Mutating a minibinder against a Bacillales competence protein

The surface this binder covers on its target, a competence protein from Bacillales, is made up of one helix, nearby strands and several loops. It mixes positively charged and polar side chains with a few hydrophobic ones.

Target sequence: MEKIVTNYTINSNTMALLPAKNIEYDTIVIEQSRRLFVRKTPLELIKLACLAEFCTYEGIRCAVMHHTGWQKKVPIPINKNKSIYAFPTHAPTHFRCAWIFSNHVMEIKRRHSIEKPTIQSVITFKNGEHLDMNESYHILEKQMHRTNMCLLRFPSRLSGPMFHQEMGVGMKELYYGKEFMDDSDLELK

Starting binder, 67 residues with three helices: MTEDEVLAEIAGQYLIDEYAEADPGLTDRRLARLAVRALKGKYSPEALAAFREFVKDNFGDDADDDQ

Here is the predicted structure of the unmutated complex.
Amino acid sequence: MEKIVTNYTINSNTMALLPAKNIEYDTIVIEQSRRLFVRKTPLELIKLACLAEFCTYEGIRCAVMHHTGWQKKVPIPINKNKSIYAFPTHAPTHFRCAWIFSNHVMEIKRRHSIEKPTIQSVITFKNGEHLDMNESYHILEKQMHRTNMCLLRFPSRLSGPMFHQEMGVGMKELYYGKEFMDDSDLELK
Amino acid sequence: MTEDEVLAEIAGQYLIDEYAEADPGLTDRRLARLAVRALKGKYSPEALAAFREFVKDNFGDDADDDQ
């Protein structure tokens, strides 16, 4: 009962987008409870997910680049409040580029297989599923760390950092807000 | 693209893991340089060029911290 579909909406159950090597579909989507086969590339699906959030992929990518200084393989926080954020394993236009939704990742380990010697690592998702990868542990962990750093620098759309609670009780966006506004600094008048 | 280009990338990533595990103090730039050097002469010039692009994509942002 393998279902090939033309349209797929990335959601909170989406764990990975794998580029497929056949003529019938372009992406294998791994969700927590099922797999789907989609006639759109992984990057096309990412771009559509950004549009569903009333943003463009390019705009989100540019914002991440601005806040982090990264120029390549930039993680994309599609919807931080729903924990939908992903990193690419290659340049996004590369035919081997997969997208991993880091919220679902429990750990990444080195893995070697005699039967499949190109496998170098394994991703274990929080639901217990394993995904063998041809990418090295070092490369994937680097992308995991970059994604986590990105999330720390990108405020939540619904609540933001701890900023709002302090201002609610009398402008206690505390020292974070005031530190970042120090060039016009309240203390130095 | 070619099988040789894909295999060079996979081999280069394997070497990066080995070097990083052997010496955790190596920067990403040094890891990449070691991997490119080790692949030189073992793969076609096209495959090496493809691996250099992979390196640039993964480490170009962090390359200047080891000087």
């Amino acid at each position: 009962m393998e279902k090939i579909v033309t349209n797929y909406t990335i959601n909170s159950n989406t764990m990975a987008l794998l580029p497929a090597k056949n003529i019938e579909y372009d992406t294998i989507v791994i969700e927590q409870s099922r797999r789907l086969f989609v006639r759109k590339t992984p990057l096309e699906l990412i771009k559509l997910a950004c549009l569903a959030e009333f943003c463009t992929y390019e705009g989100i990518r540019c914002a991440v680049m601005h806040h982090t200084g990264w120029q390549k393989k930039v993680p994309i926080p599609i919807n931080k409040n729903k924990s939908i954020y992903a990193f690419p394993t290659h340049a996004p236009t590369h035919f081997r580029c997969a997208w991993i939704f880091s919220n679902h990742v429990m750990e990444i380990k080195r893995r070697h297989s005699i039967e499949k010697p190109t496998i170098q690592s394994v991703i274990t998702f929080k639901n217990g599923e394993h995904l063998d990868m041809n990418e090295s542990y070092h490369i994937l962990e680097k992308q995991m760390h970059r994604t986590n750093m990105c999330l720390l620098r990108f405020p939540s759309r619904l609540s933001g950092p701890m900023f709002h609670q302090e201002m609610g009780v009398g402008m206690k966006e505390l020292y974070y807000g005031k530190e970042f506004m120090d060039d016009s600094d309240l203390e130095l008048k | 693209m070619t099988e040789d280009e894909v295999l060079a990338e996979i081999a280069g990533q394997y070497l990066i893991d080995e070097y990083a595990e052997a010496d955790p103090g190596l920067t990403d730039r040094r890891l990449a340089r070691l991997a490119v050097r080790a692949l030189k002469g073992k793969y076609s010039p096209e495959a090496l060029a493809a691996f250099r692009e992979f390196v640039k994509d993964n480490f170009g942002d962090d390359a200047d911290d080891d000087q």

All structures and outcomes here are predicted from models of the binder and target together, and none is measured. Mutations are always in the binder, and every residue mentioned with a number above 67 belongs to the target. Each round starts from the best design so far and is compared with it.

Round 1. Problem: What does V6F, in the first helix, do? Solution: The modelled interface improves, and F6 is kept. Valine lies against the target's R96, while phenylalanine reaches T118 as well, and the binder's I10 gains contact with N134. The larger ring probably covers more of this patch.

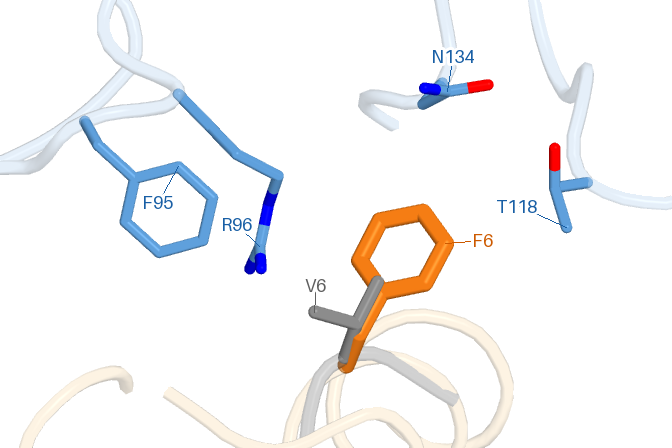
V6F beside the target's F95, R96, T118 and N134, with the old side chain gray, the new one orange and target residues blue. Throughout, dashed lines are the polar contacts of just the one model drawn; the text follows the consensus of the predictions, so the two can differ.

Round 2. Problem: How does F6S + Q13K, both in the first helix, fare? Solution: The modelled interface deteriorates sharply, so the pair is dropped. No reliable placement is found for the binder. Serine removes the ring against R96 and T118, and lysine replaces a glutamine that hydrogen-bonds to the target's S136. Either could be responsible.

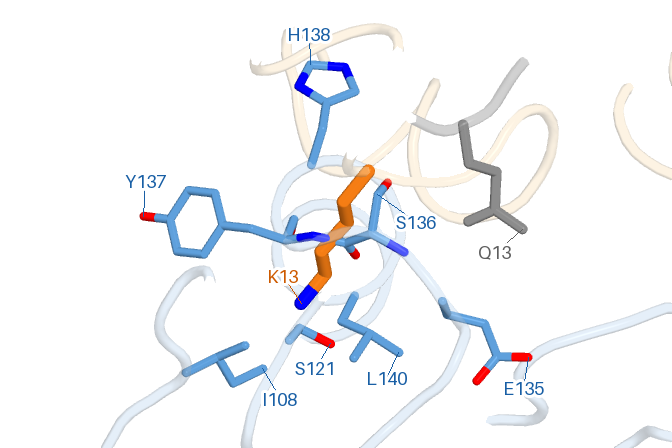
Q13K with the target's E135, S136, Y137 and H138.

Round 3. Problem: What follows from D28F in the second helix? Solution: A large deterioration follows, and D28 stays. Aspartate hydrogen-bonds to the target's H138 and forms a salt bridge with K142. Phenylalanine can do neither, which may explain why the model cannot settle on a binding position.

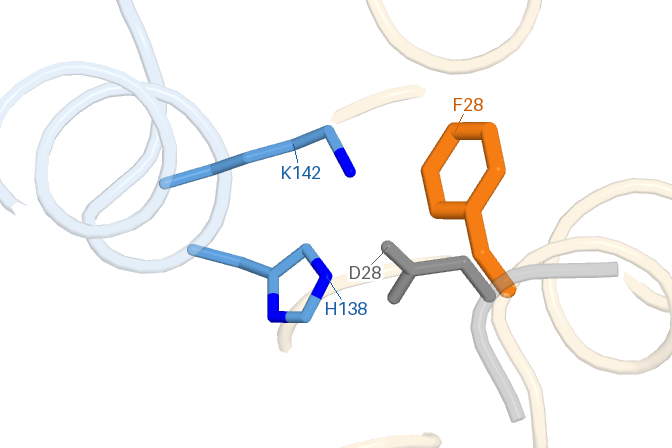
D28F with the target's H138 and K142.

Round 4. Problem: What happens with F6E? Solution: The modelled interface deteriorates, and F6 remains. Glutamate only grazes T118 and loses R96, despite their opposite charges. The binder's M1 also leaves F95, and E9 loses its hydrogen bond to H90. Nonpolar coverage seems more useful here than charge.

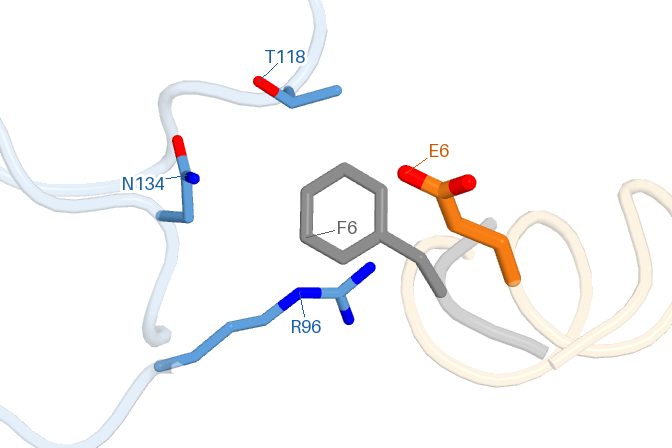
F6E with the target's R96, T118 and N134.

Round 5. Problem: What is the effect of I10G + Q13I in the first helix? Solution: The modelled interface deteriorates greatly, and neither mutation is kept. The binder's position becomes uncertain. Glycine removes the side chain resting on T118 and N134 and tends to loosen helices, while isoleucine has no polar tip for S136. Their effects cannot be separated.

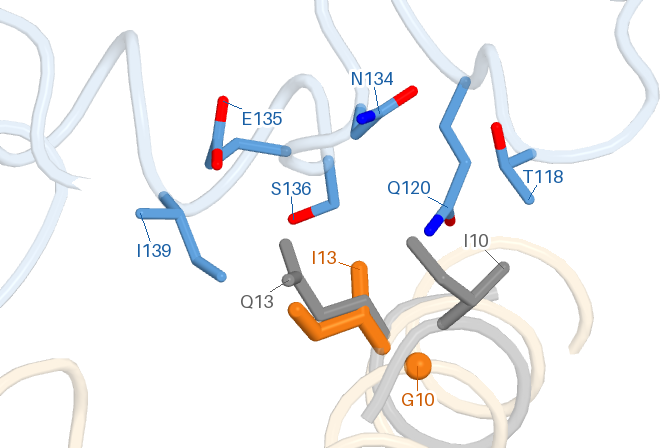
Q13I + I10G with the target's T118, Q120, N134, S136 and I139.

Round 6. Problem: What comes of I10Q + D57E, in the first and third helices? Solution: The modelled interface improves, and both carry forward. Q10 trades isoleucine's nonpolar contacts for a hydrogen bond to the T118 backbone, keeping the backbone bond to Q120. The longer E57 retains the salt bridge to K72 and lies along K72, K73 and A91. The binder's E18 also pairs with R110. Either mutation may supply the gain.

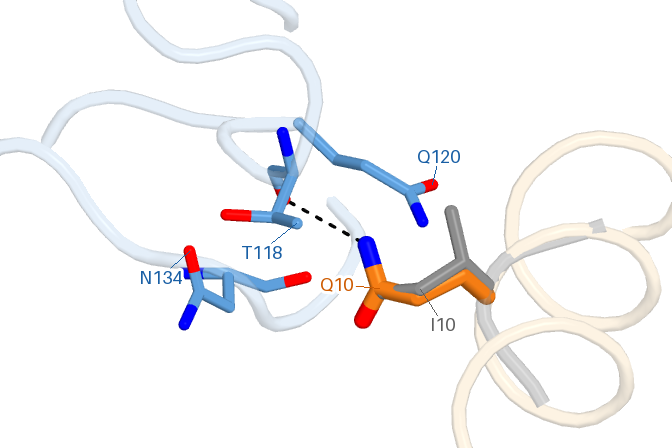
I10Q with the target's T118, Q120 and N134.

Round 7. Problem: How does Q13D + E21Q, both in the first helix, compare? Solution: It improves the modelled interface and becomes the best design so far. D13 preserves glutamine's hydrogen bonds to S136, and Q21 still touches R110 but loses the salt bridge. The binder's Q10 gains contact with N134, and D17 with S136 and H138, while E18 and E57 lose their salt bridges. This mixed exchange does not clearly explain the result.

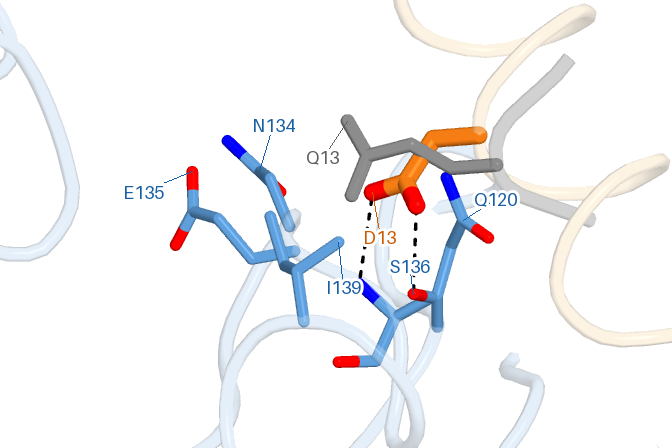
Q13D with the target's Q120, N134, E135, S136 and I139.

Round 8. Problem: What does Q10S + Y14W + E57N, spanning the first and third helices, do? Solution: The modelled interface deteriorates severely, and all three are discarded. No dependable complex emerges. Serine may be too short to reach T118 and N134, tryptophan may crowd H112, and asparagine has less reach along K72, K73 and A91.

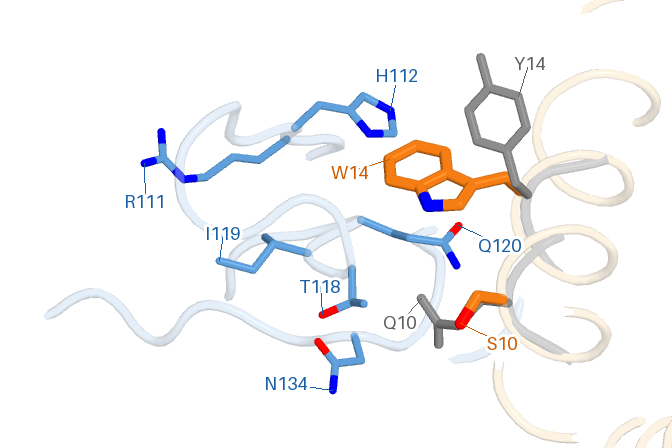
Y14W + Q10S with the target's H112, T118, Q120 and N134.

Round 9. Problem: What results from Q10R + E18Q + L31H, across the first two helices? Solution: The modelled interface improves, and all three are adopted. R10 lies along T118 and N134, giving up the hydrogen bond to the T118 backbone but keeping those to Q120 and N134. Position 18 has no lasting target contact before or after, and H31 loses leucine's faint touch on H138. Arginine's long chain is a plausible contributor, but it is not tested alone.

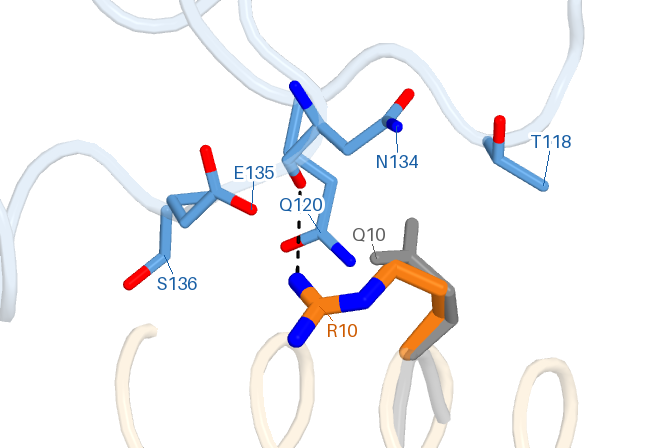
Q10R with the target's T118, Q120, N134, E135 and S136.

Round 10. Problem: How does D13I fare? Solution: The modelled interface deteriorates markedly, so D13 stays. Aspartate hydrogen-bonds to both the backbone and the side chain of the target's S136. Isoleucine's side chain cannot, and the binder has no convincing placement. This single mutation suggests that S136 needs a suitable polar partner.

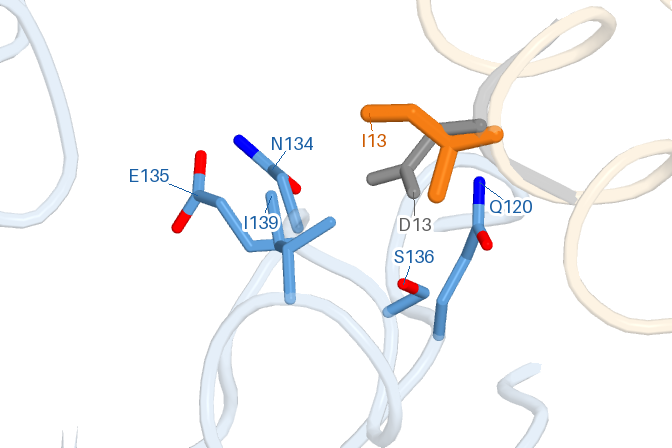
D13I with the target's Q120, N134, S136 and I139.

Round 11. Problem: What is the effect of Y14Q in the first helix? Solution: The deterioration is large, and Y14 is retained. Tyrosine rests against the target's H112, whereas with glutamine the binding position is unresolved. A flexible amide probably cannot replace the broad, flat face of tyrosine.

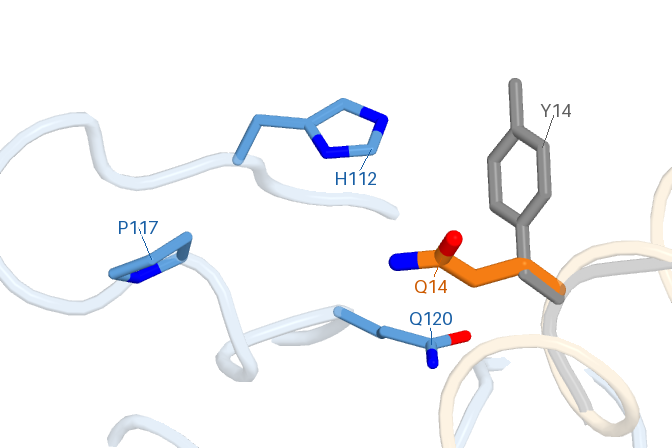
Y14Q with the target's H112, P117 and Q120.

Round 12. Problem: What happens with R10L + Q21E in the first helix, plus A63E in a loop? Solution: The modelled interface deteriorates steeply, and the set is dropped. The model gives no trustworthy arrangement. Leucine lacks arginine's reach and polar tip near N134, Q21E alters a hydrogen-bond partner of R110, and A63 has no regular target contact to lose. Earlier designs tolerate both I10 and E21, so these contacts offer no clear explanation.

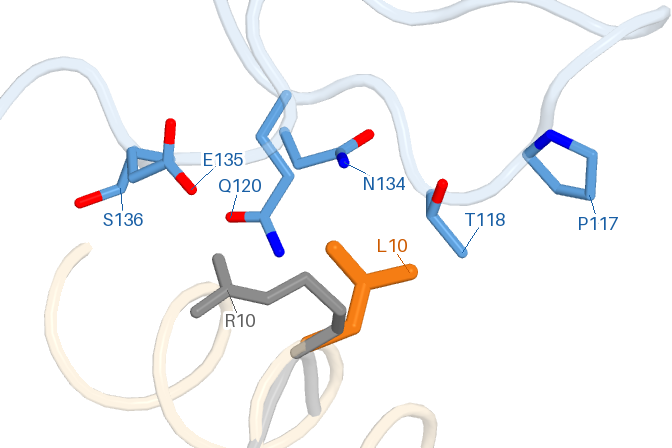
R10L with the target's T118, Q120 and N134.

Round 13. Problem: How does Y14F + Q21N + N58R, in the first and third helices, compare? Solution: The modelled interface deteriorates heavily, and none is kept. Where the binder sits is left in doubt. Phenylalanine removes the hydroxyl from the ring beside H112, and asparagine shortens the reach to R110. Arginine replaces a hydrogen-bond partner of K73 with a positive charge that could repel it. No single cause is isolated.

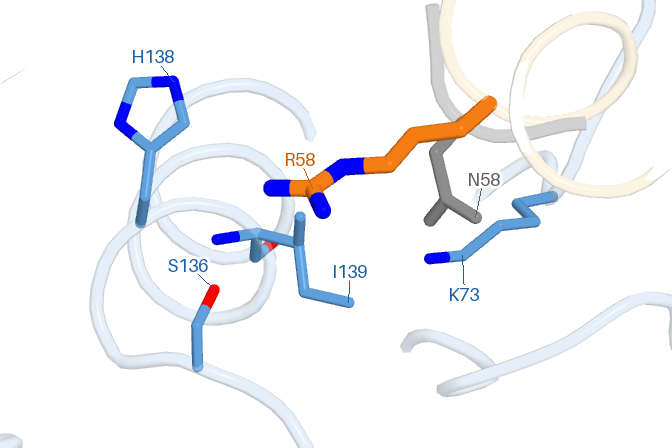
N58R with the target's K73, S136, H138 and I139.

Round 14. Problem: What does F54Q, in the third helix, do? Solution: It causes a major deterioration, and F54 stays. The ring makes hydrophobic contact with the target's I139, and with glutamine no clear binding position is found. A polar side chain probably covers I139 poorly and may also disturb the binder's own helix packing.

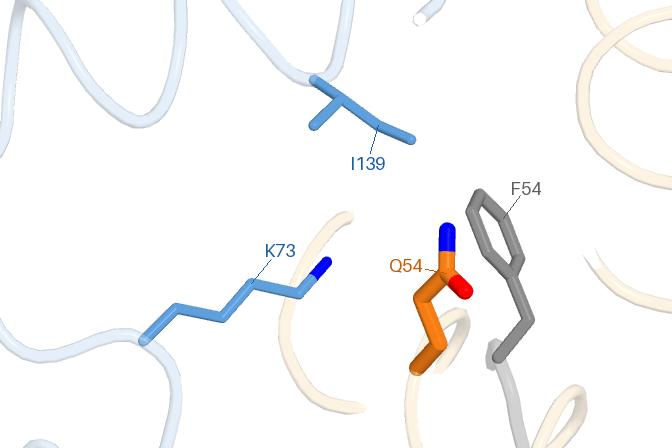
F54Q with the target's K73 and I139.

Round 15. Problem: What follows from L7K in the first helix? Solution: The modelled interface deteriorates drastically, so L7 remains. Leucine only brushes the target's T118, yet the lysine variant cannot be placed reliably. So faint a contact does not explain this, though leucine may support the binder's fold.

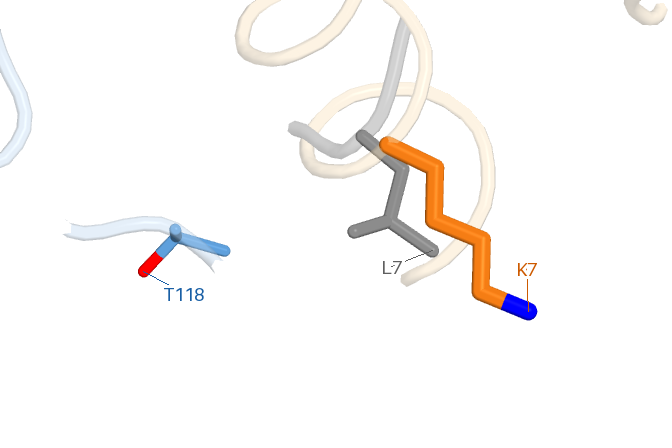
L7K with the target's T118.

Round 16. Problem: What comes of F6K + L7V? Solution: Neither is kept, as the modelled interface deteriorates sharply. No credible complex forms in the model. Lysine swaps the ring against R96 and T118 for a charge that may repel R96. Valine shortens the side chain next to T118 and is less suited to a helix. Both may contribute.

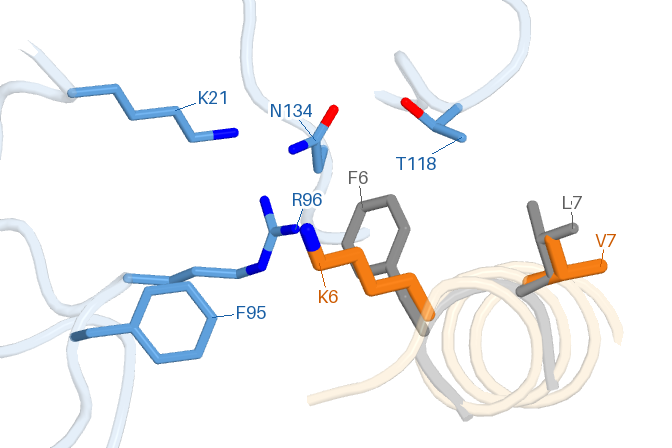
F6K + L7V with the target's F95, R96, T118 and N134.

Round 17. Problem: How does R10T + D13T + E57Q fare? Solution: The modelled interface deteriorates greatly, and all three are discarded. T10 keeps T118 and Q120 but loses N134. T13 gives up S136 for a hydrogen bond to Q120 and contact with I139, while Q57 only skims K72, K73 and A91. The binder's F59 also leaves H138 and K142, and D62 loses its salt bridge to K142. These scattered losses probably outweigh the few new contacts.

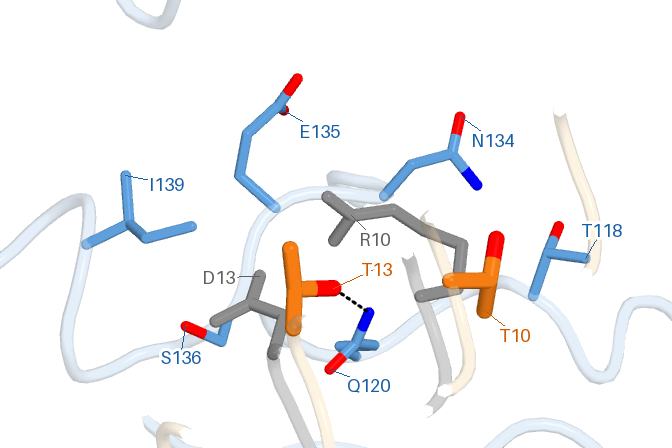
R10T + D13T with the target's T118, Q120, N134, S136 and I139.

The best design overall comes from round 9 and carries V6F + I10R + Q13D + E18Q + E21Q + L31H + D57E. Its modelled interface is greatly improved over the start and is predicted with confidence.

Final binder: MTEDEFLAERAGDYLIDQYAQADPGLTDRRHARLAVRALKGKYSPEALAAFREFVKENFGDDADDDQ

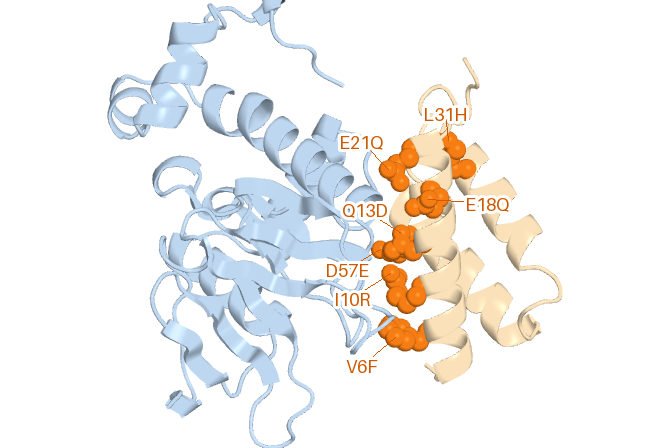
The final complex, with the target pale blue, the binder pale orange and side chains that differ from the start as orange spheres.

On the binder's first helix, the predictions favor an aromatic ring at 6 against the target's R96 and T118, aspartate or glutamine at 13 to hydrogen-bond with S136, and tyrosine at 14 against H112. Leucine is preferred to lysine at 7. Around the target's helix, they favor aspartate at 28 for H138 and K142, and phenylalanine at 54 for I139.

A long, polar-tipped side chain at 10 beside T118 and N134, glutamine at 21 by R110, and glutamate at 57 along K72 and K73 also appear favorable, though only combined mutations support them. The binder's D17, F59, D61 and D62 add contacts with R110, the target's helix and the loop around K72, but are never varied.

The predictions argue against glutamate at 6, glutamine at 14 or 54, and hydrophobic replacements for the hydrogen-bonding residues at 13 and 28. They also suggest caution with short side chains at 10 and with new positive charges facing R96 or K73.